# Designing a minibinder against bacterial acylphosphatase

A valine on a loop of bacterial acylphosphatase is the landmark of this site: all three helices of the 86-residue starting minibinder meet it. All structures and outcomes here are computed, not measured, and reflect how a prediction model rates each variant's interface.

Target sequence: MQGAVLIEARRIRVTGRVQGVGFRYFSCEQARRQGLLGWVQNEPDGAVTGWLQGNTEAVQRMLLWLEQGPDAARVLLLEVETCELDPGLQGFDIRR

Starting binder: SEILAELARLDDRVDRDIEEAFPGGGDRELVDRLRRMAGEVNRLAREADRLPPDSPEAQRLYRRQRRTLLRMLRIIDRQIARRRAQ

Predicted structure:
Amino acid sequence: MQGAVLIEARRIRVTGRVQGVGFRYFSCEQARRQGLLGWVQNEPDGAVTGWLQGNTEAVQRMLLWLEQGPDAARVLLLEVETCELDPGLQGFDIRR
Amino acid sequence: SEILAELARLDDRVDRDIEEAFPGGGDRELVDRLRRMAGEVNRLAREADRLPPDSPEAQRLYRRQRRTLLRMLRIIDRQIARRRAQ
Repeated sequence: MQGAVLIEARRIRVTGRVQGVGFRYFSCEQARRQGLLGWVQNEPDGAVTGWLQGNTEAVQRMLLWLEQGPDAARVLLLEVETCELDPGLQGFDIRR
Repeated sequence: SEILAELARLDDRVDRDIEEAFPGGGDRELVDRLRRMAGEVNRLAREADRLPPDSPEAQRLYRRQRRTLLRMLRIIDRQIARRRAQ
């Protein structure tokens, strides 16, 4: 048996200077490139929240990418919570 | 200040329109160019944040941000027009 391809879901909250131009779009682009399902959303308090669902390696790569932030973002804190899979997700979207 | 309000409006317009222009990533070369320009705007914003907002140095950084945002919007608007013509 090839090594298990584990599918997981993580809810995220990114705090810092993270609502700069393009943050949601380029985060969404990165997640789609990595084959993830889910979403990102700006919050009124300046944070970005999201849902990352897919194979464990892809989720980990996305989390590492988010910790650095897309070009010039200033991520102060990335909070991650393990969640149950959402079978209704069909892609990766920006929620408004 | 008035330029800061203008920057916020331009930011919001870029954020709204880029997905319409490049759904699902679109033209990779253009999207990568926009990503680099967004990074430049965000770097300039961080630099300006360290300065008094009315200082000449901060005002120069705001004007550079505005110029770059307007260039991004020209790319985005052209792509939206191209898509609507199809």

That valine is target V21. Nearby, a target helix presents the aromatic Y25 and F26, and arginines border the site. Each candidate makes substitutions in the incumbent, the best binder so far, and they carry forward only if the candidate replaces it.

## Helix 2 and the target's loops

The first candidate carries N42F, replacing a helix 2 asparagine that rests against target A72. The modelled interface improves, and this becomes the incumbent. F42 lies against target V21 and R74, probably burying more nonpolar surface. Binder D11, D15 and G25 also gain hydrogen bonds to the target.

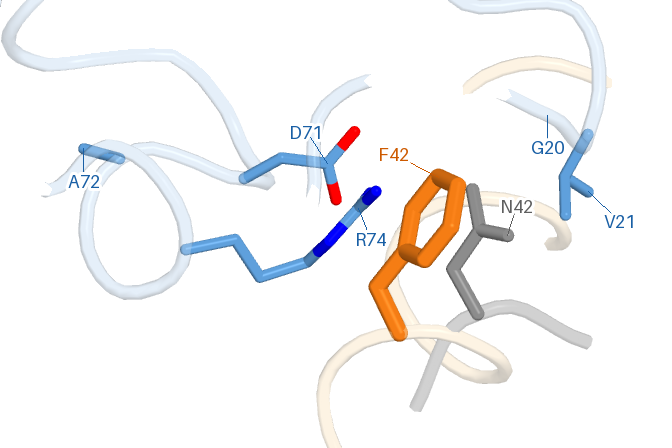
N42F, with the old side chain gray, the new one orange, and target G20, V21, D71, A72 and R74 blue. The close-ups each come from a single predicted structure, whose polar contacts are dashed; the discussion ignores those that don't recur across predictions.

Further along helix 2, D49P replaces an aspartate that forms a salt bridge with target R17. Predicted stability is about the same. Proline makes no lasting contact, while binder E19 gains a salt bridge to target R32, so the lost pairing may be dispensable or compensated.

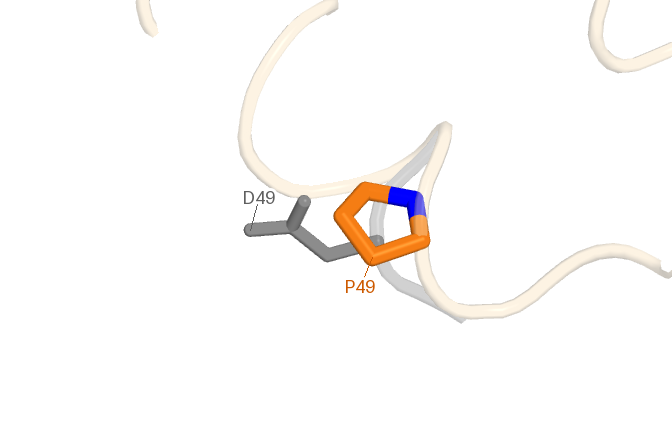
D49P, with the old binder superimposed on the new pose and no target residue near enough to draw.

R46H changes a helix 2 arginine that only grazes target A73. The modelled interface holds steady. Histidine merely brushes target R17, suggesting a peripheral position.

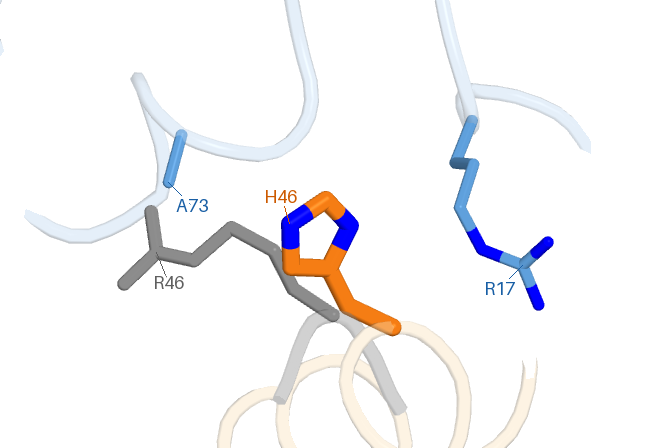
R46H beside target R17 and A73.

## The central patch and its flanks

One candidate combines D15S, A38S and F42W. On helix 1, D15 touches target G20, hydrogen-bonds to the G22 backbone and pairs with R24. On helix 2, A38 meets target V21 and F26, and F42 meets target V21 and R74. The combination is predicted to destabilize the complex. S15 loses the aspartate's polar bonds and W42 loses target V21, although S38 hydrogen-bonds to that valine's backbone. Either loss could contribute.

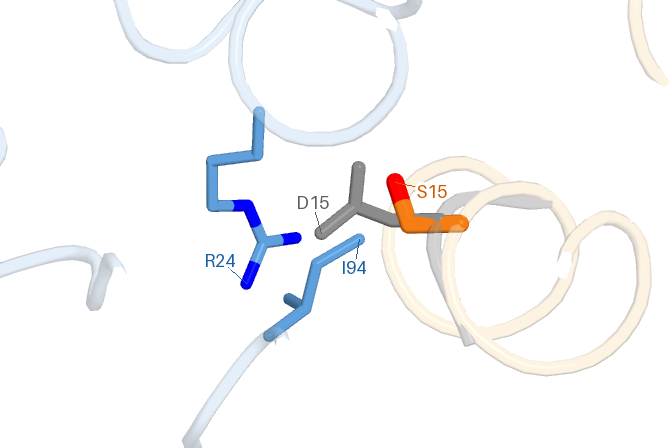
D15S near target R24 and I94, with the old binder superimposed on the new pose.

L34W enlarges a helix 2 leucine that lies against target F26. The modelled interface deteriorates sharply, and no reliable binding arrangement emerges. The indole may be too bulky for the space beside the target's ring.

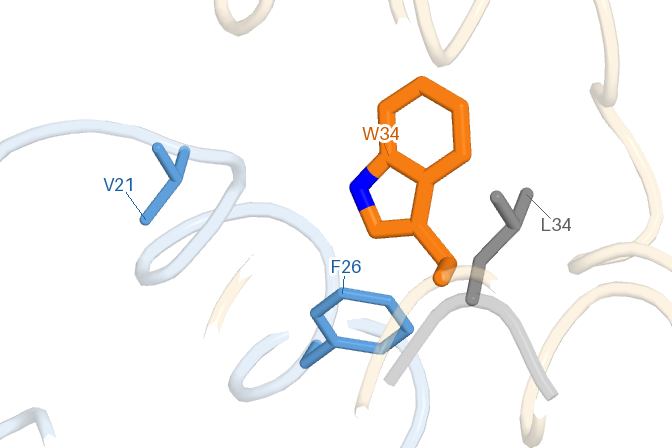
L34W with target V21 and F26.

R43K exchanges one basic residue for another at a helix 2 position with no consistent target contact. Predicted stability is essentially unchanged. Lysine also stays free of the target, which probably explains the indifference.

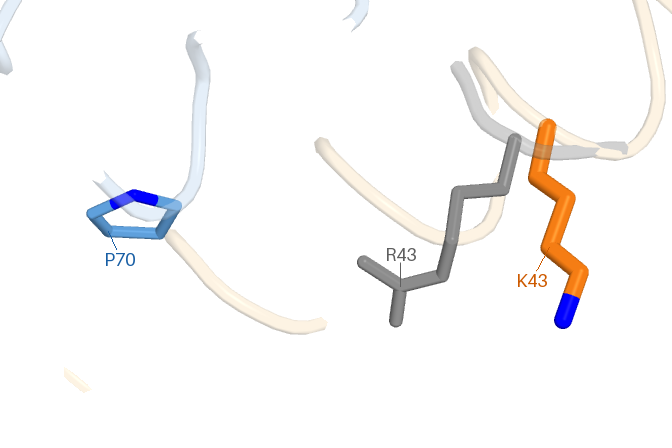
R43K near target P70.

D11K, R13K and E19D together alter helix 1. D11 sits against target G20 and V21 and hydrogen-bonds to the valine's backbone, binder R13 has no regular partner, and binder E19 leans on target Y25. The set is predicted to destabilize the complex severely, leaving the binder's placement uncertain. Lysine cannot accept a hydrogen bond as aspartate does, which makes D11K a plausible cause, though it is not tested alone.

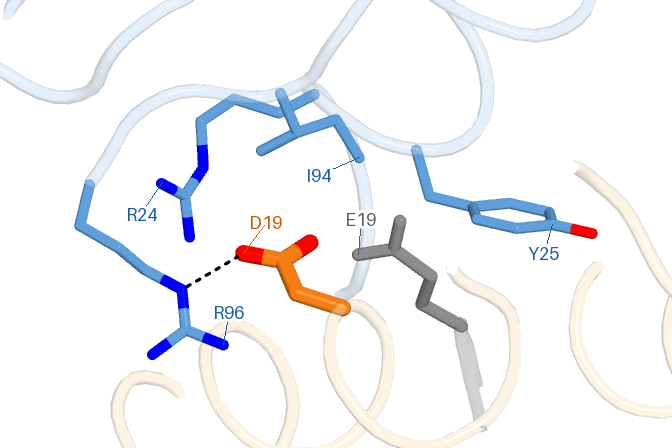
E19D with target R24, Y25, I94 and R96.

R35M, R43L and R46N remove arginines from helix 2. The first contacts target F26 and P70, the second has no persistent contact, and the third skims target A73. The modelled interface is about as good as before. M35 keeps the arginine's partners and adds target W65, L43 stays unengaged, and N46 grazes target R17. These positive charges appear unnecessary.

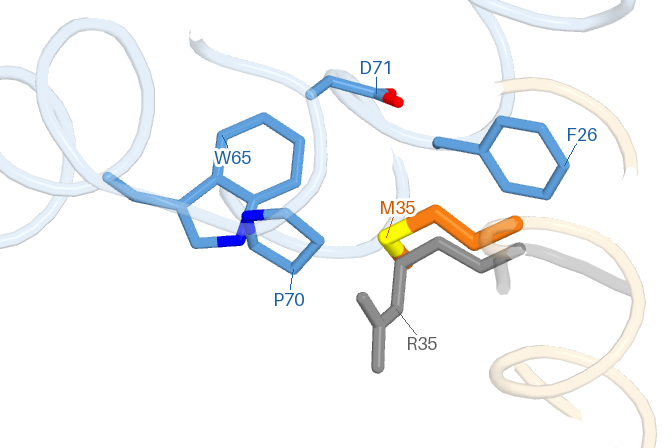
R35M among target F26, W65, P70 and D71.

L34I, A38V and A45I introduce beta-branched side chains into helix 2. In the incumbent, L34 touches target F26, A38 touches target V21 and F26, and A45 just reaches target R17. The modelled interface deteriorates. I34 retains its partner and I45 settles against target R17, but V38 loses target F26, and the links from binder G25 to target E29 and binder D32 to target R33 disappear. Added bulk may shift the helix, with no single substitution clearly responsible.

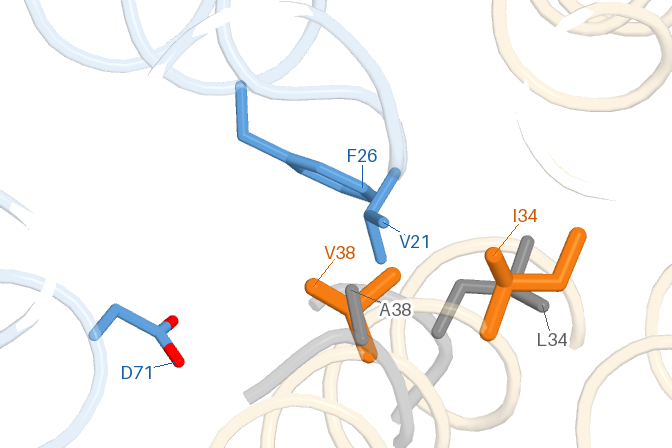
A38V and L34I with target V21, F26 and D71.

E19R, D49L and L69K span the three helices. E19 rests on target Y25, D49 pairs with target R17, and L69 lightly touches target V21. Together they are predicted to destabilize the complex greatly, and the model finds no dependable pose. Each makes the binder more positive, which may suit this arginine-rich site poorly. Since D49P is tolerated, losing that salt bridge seems an insufficient explanation.

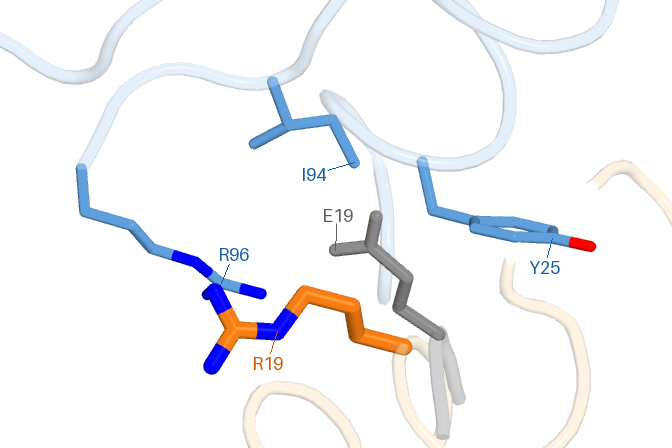
E19R with target Y25, I94 and R96, the variant superimposed on the earlier design's pose.

R46F puts an aromatic ring in place of the arginine that skims target A73. Predicted stability stays level. F46 scarcely reaches target R17, and contacts from binder D32 to target R33 and binder A38 to target F26 lapse. Position 46 again seems too marginal for its chemistry to matter much.

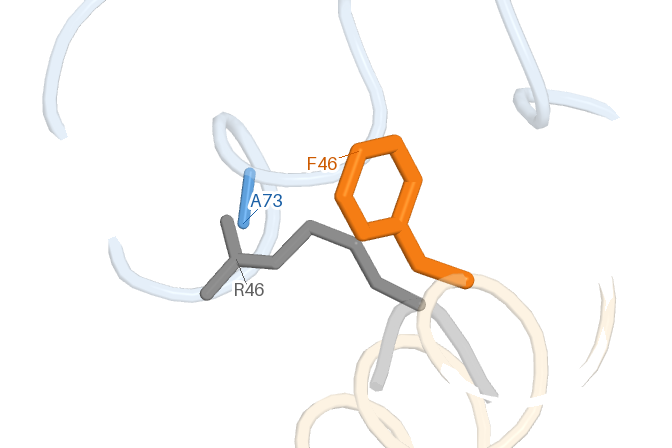
R46F beside target A73.

A38L enlarges the alanine seated against target V21 and F26. The modelled interface deteriorates markedly. Leucine still touches both, but binder L34 loses target F26 and binder M72 loses target V21. The larger side chain probably holds its neighbours away from the target, consistent with the candidate containing A38V.

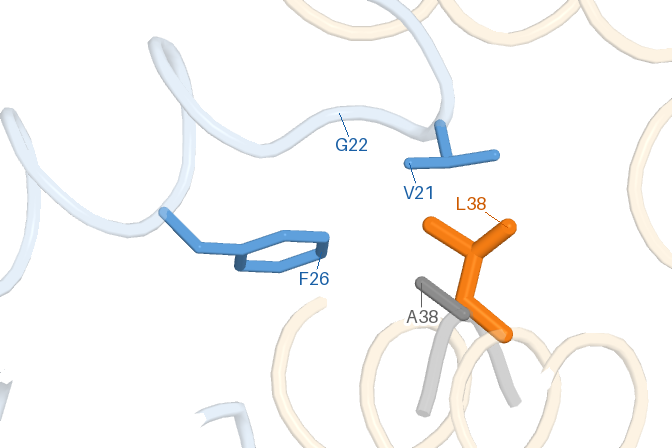
A38L with target V21, G22 and F26.

## Along the target's helix

V31A trims a helix 2 valine that contacts target Y25 and F26. It is predicted to destabilize the complex. Alanine hardly reaches either ring, binder E19 leaves target Y25, and the backbone of binder F22 and G25 loses its hydrogen bonds to target Y25 and E29. The valine's bulk likely helps position the adjoining loop.

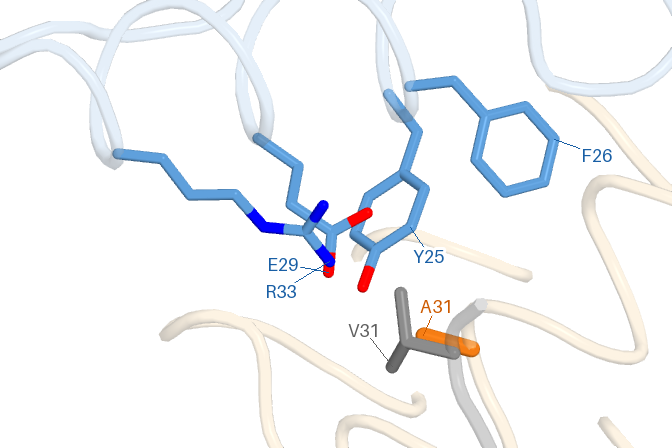
V31A with target Y25, F26, E29 and R33.

R28M replaces a helix 2 arginine lying close to the similarly charged target R33. The modelled interface improves, making this candidate the incumbent. Methionine makes only glancing contact with that arginine. Relief of repulsion is the likely benefit, even though binder D32 loses its salt bridge to target R33.

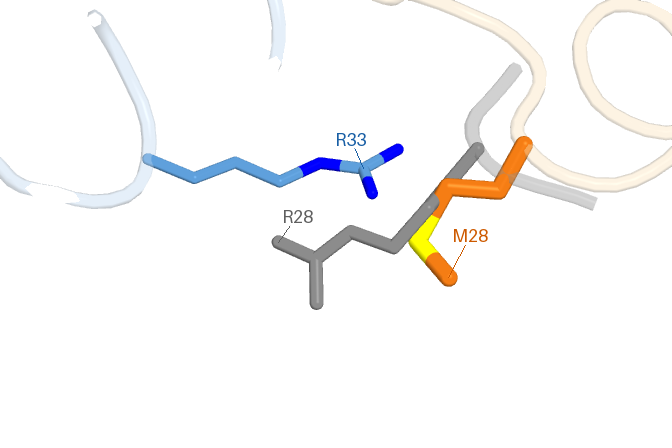
R28M beside target R33.

I18L, F22Y and M72I come as a group. I18 on helix 1 lies against target Y25 and F26, the backbone of loop residue F22 hydrogen-bonds to target Y25, and M72 on helix 3 touches target V21. The group is predicted to destabilize the complex. L18 and Y22 preserve their contacts, whereas I72 no longer engages the target. That loss may matter, but so may an altered fit at the other positions.

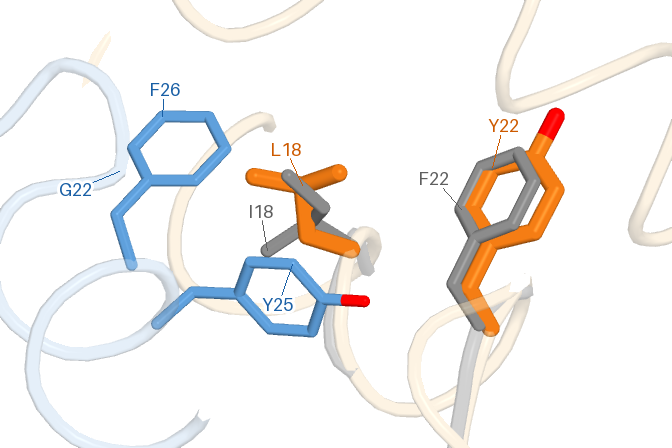
I18L and F22Y with target G22, Y25 and F26.

M28E places an acid where methionine brushes target R33. The modelled interface deteriorates. Glutamate lies against the arginine without forming a salt bridge, and binder D15 loses contact with target G20. The contacts do not clearly explain the result, but an opposite charge evidently offers no automatic gain.

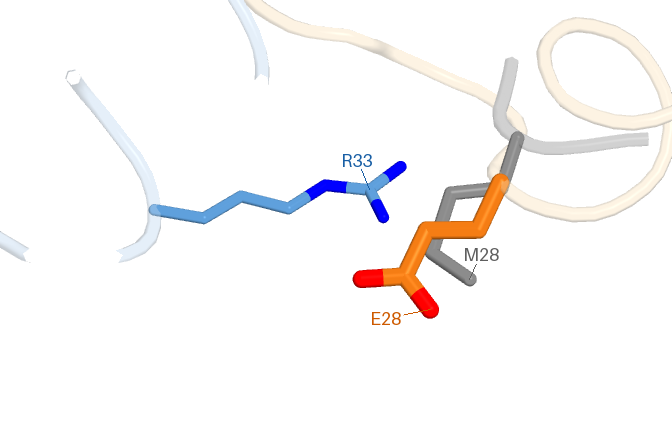
M28E beside target R33.

E29A, R35H and V41I all fall on helix 2. Binder E29 has no stable target contact, R35 touches target F26 and P70 near the like charge of target R33, and V41 meets target V21. The combination is predicted to stabilize the complex and becomes the incumbent. H35 nestles among target F26, W65, P70 and D71 and hydrogen-bonds to the aspartate. I41 keeps target V21, and A29 stays out of contact. Histidine's fit and reduced repulsion could explain the gain, though the other substitutions may share the credit.

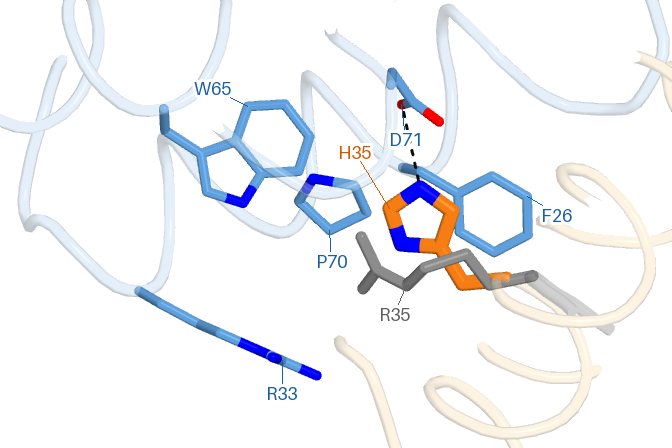
R35H among target F26, R33, W65, P70 and D71.

I18Q puts a polar amide in place of the helix 1 isoleucine that covers target Y25 and F26. The modelled interface deteriorates steeply. Glutamine keeps only target Y25, while binder D15 loses target G20 and binder E19 loses target Y25. The aromatic pair probably needs a hydrophobic partner here.

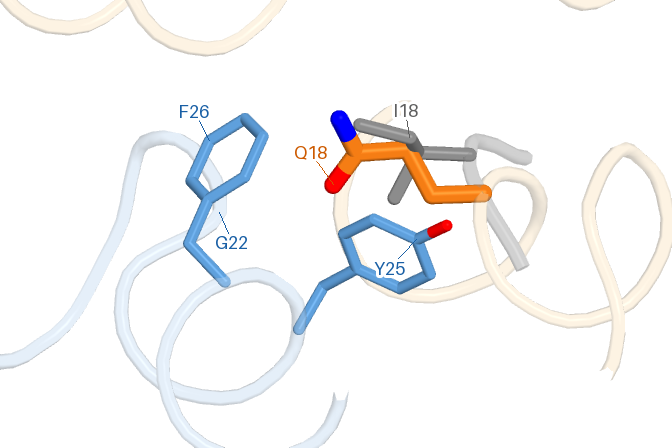
I18Q with target G22, Y25 and F26.

## The interface as a whole

The best design carries R28M, E29A, R35H, V41I and N42F. Its modelled interface is far better than the starting one and is predicted with confidence.

Final binder: SEILAELARLDDRVDRDIEEAFPGGGDMALVDRLHRMAGEIFRLAREADRLPPDSPEAQRLYRRQRRTLLRMLRIIDRQIARRRAQ

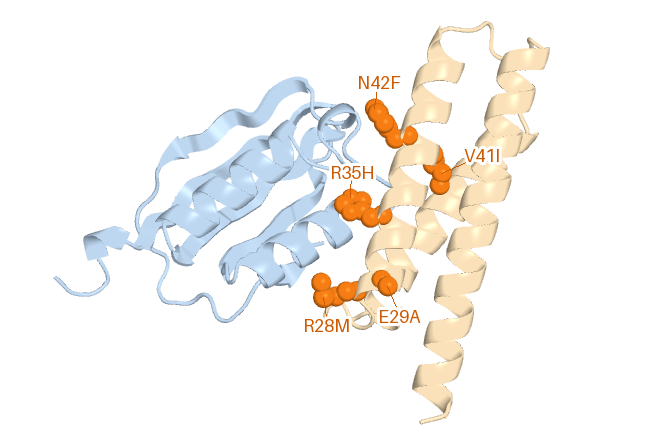
The final complex, with the target pale blue, the binder pale orange and side chains that differ from the start as orange spheres.

The predictions favor a closely fitted hydrophobic surface over target V21, Y25 and F26. On the binder, that means medium-sized aliphatic side chains at I18, V31, L34 and I41, a small alanine at 38, and phenylalanine at 42, which in the final model lies against target R17, A73 and R74. Around this core, the favored design keeps D11 and D15 hydrogen-bonded to the target's loop backbone and E19 paired with target R32. It places neutral M28 beside target R33 and H35 beside target D71, although the evidence for positions 11, 15, 19, 35 and 41 comes only from combined substitutions.

Binder positions 43, 46 and 49 appear tolerant. The predictions argue against bulky replacements at 34 or 38, trimming 31, making 18 polar, or placing either charge at 28, and, more tentatively, against turning the contacting acids of helix 1 into bases.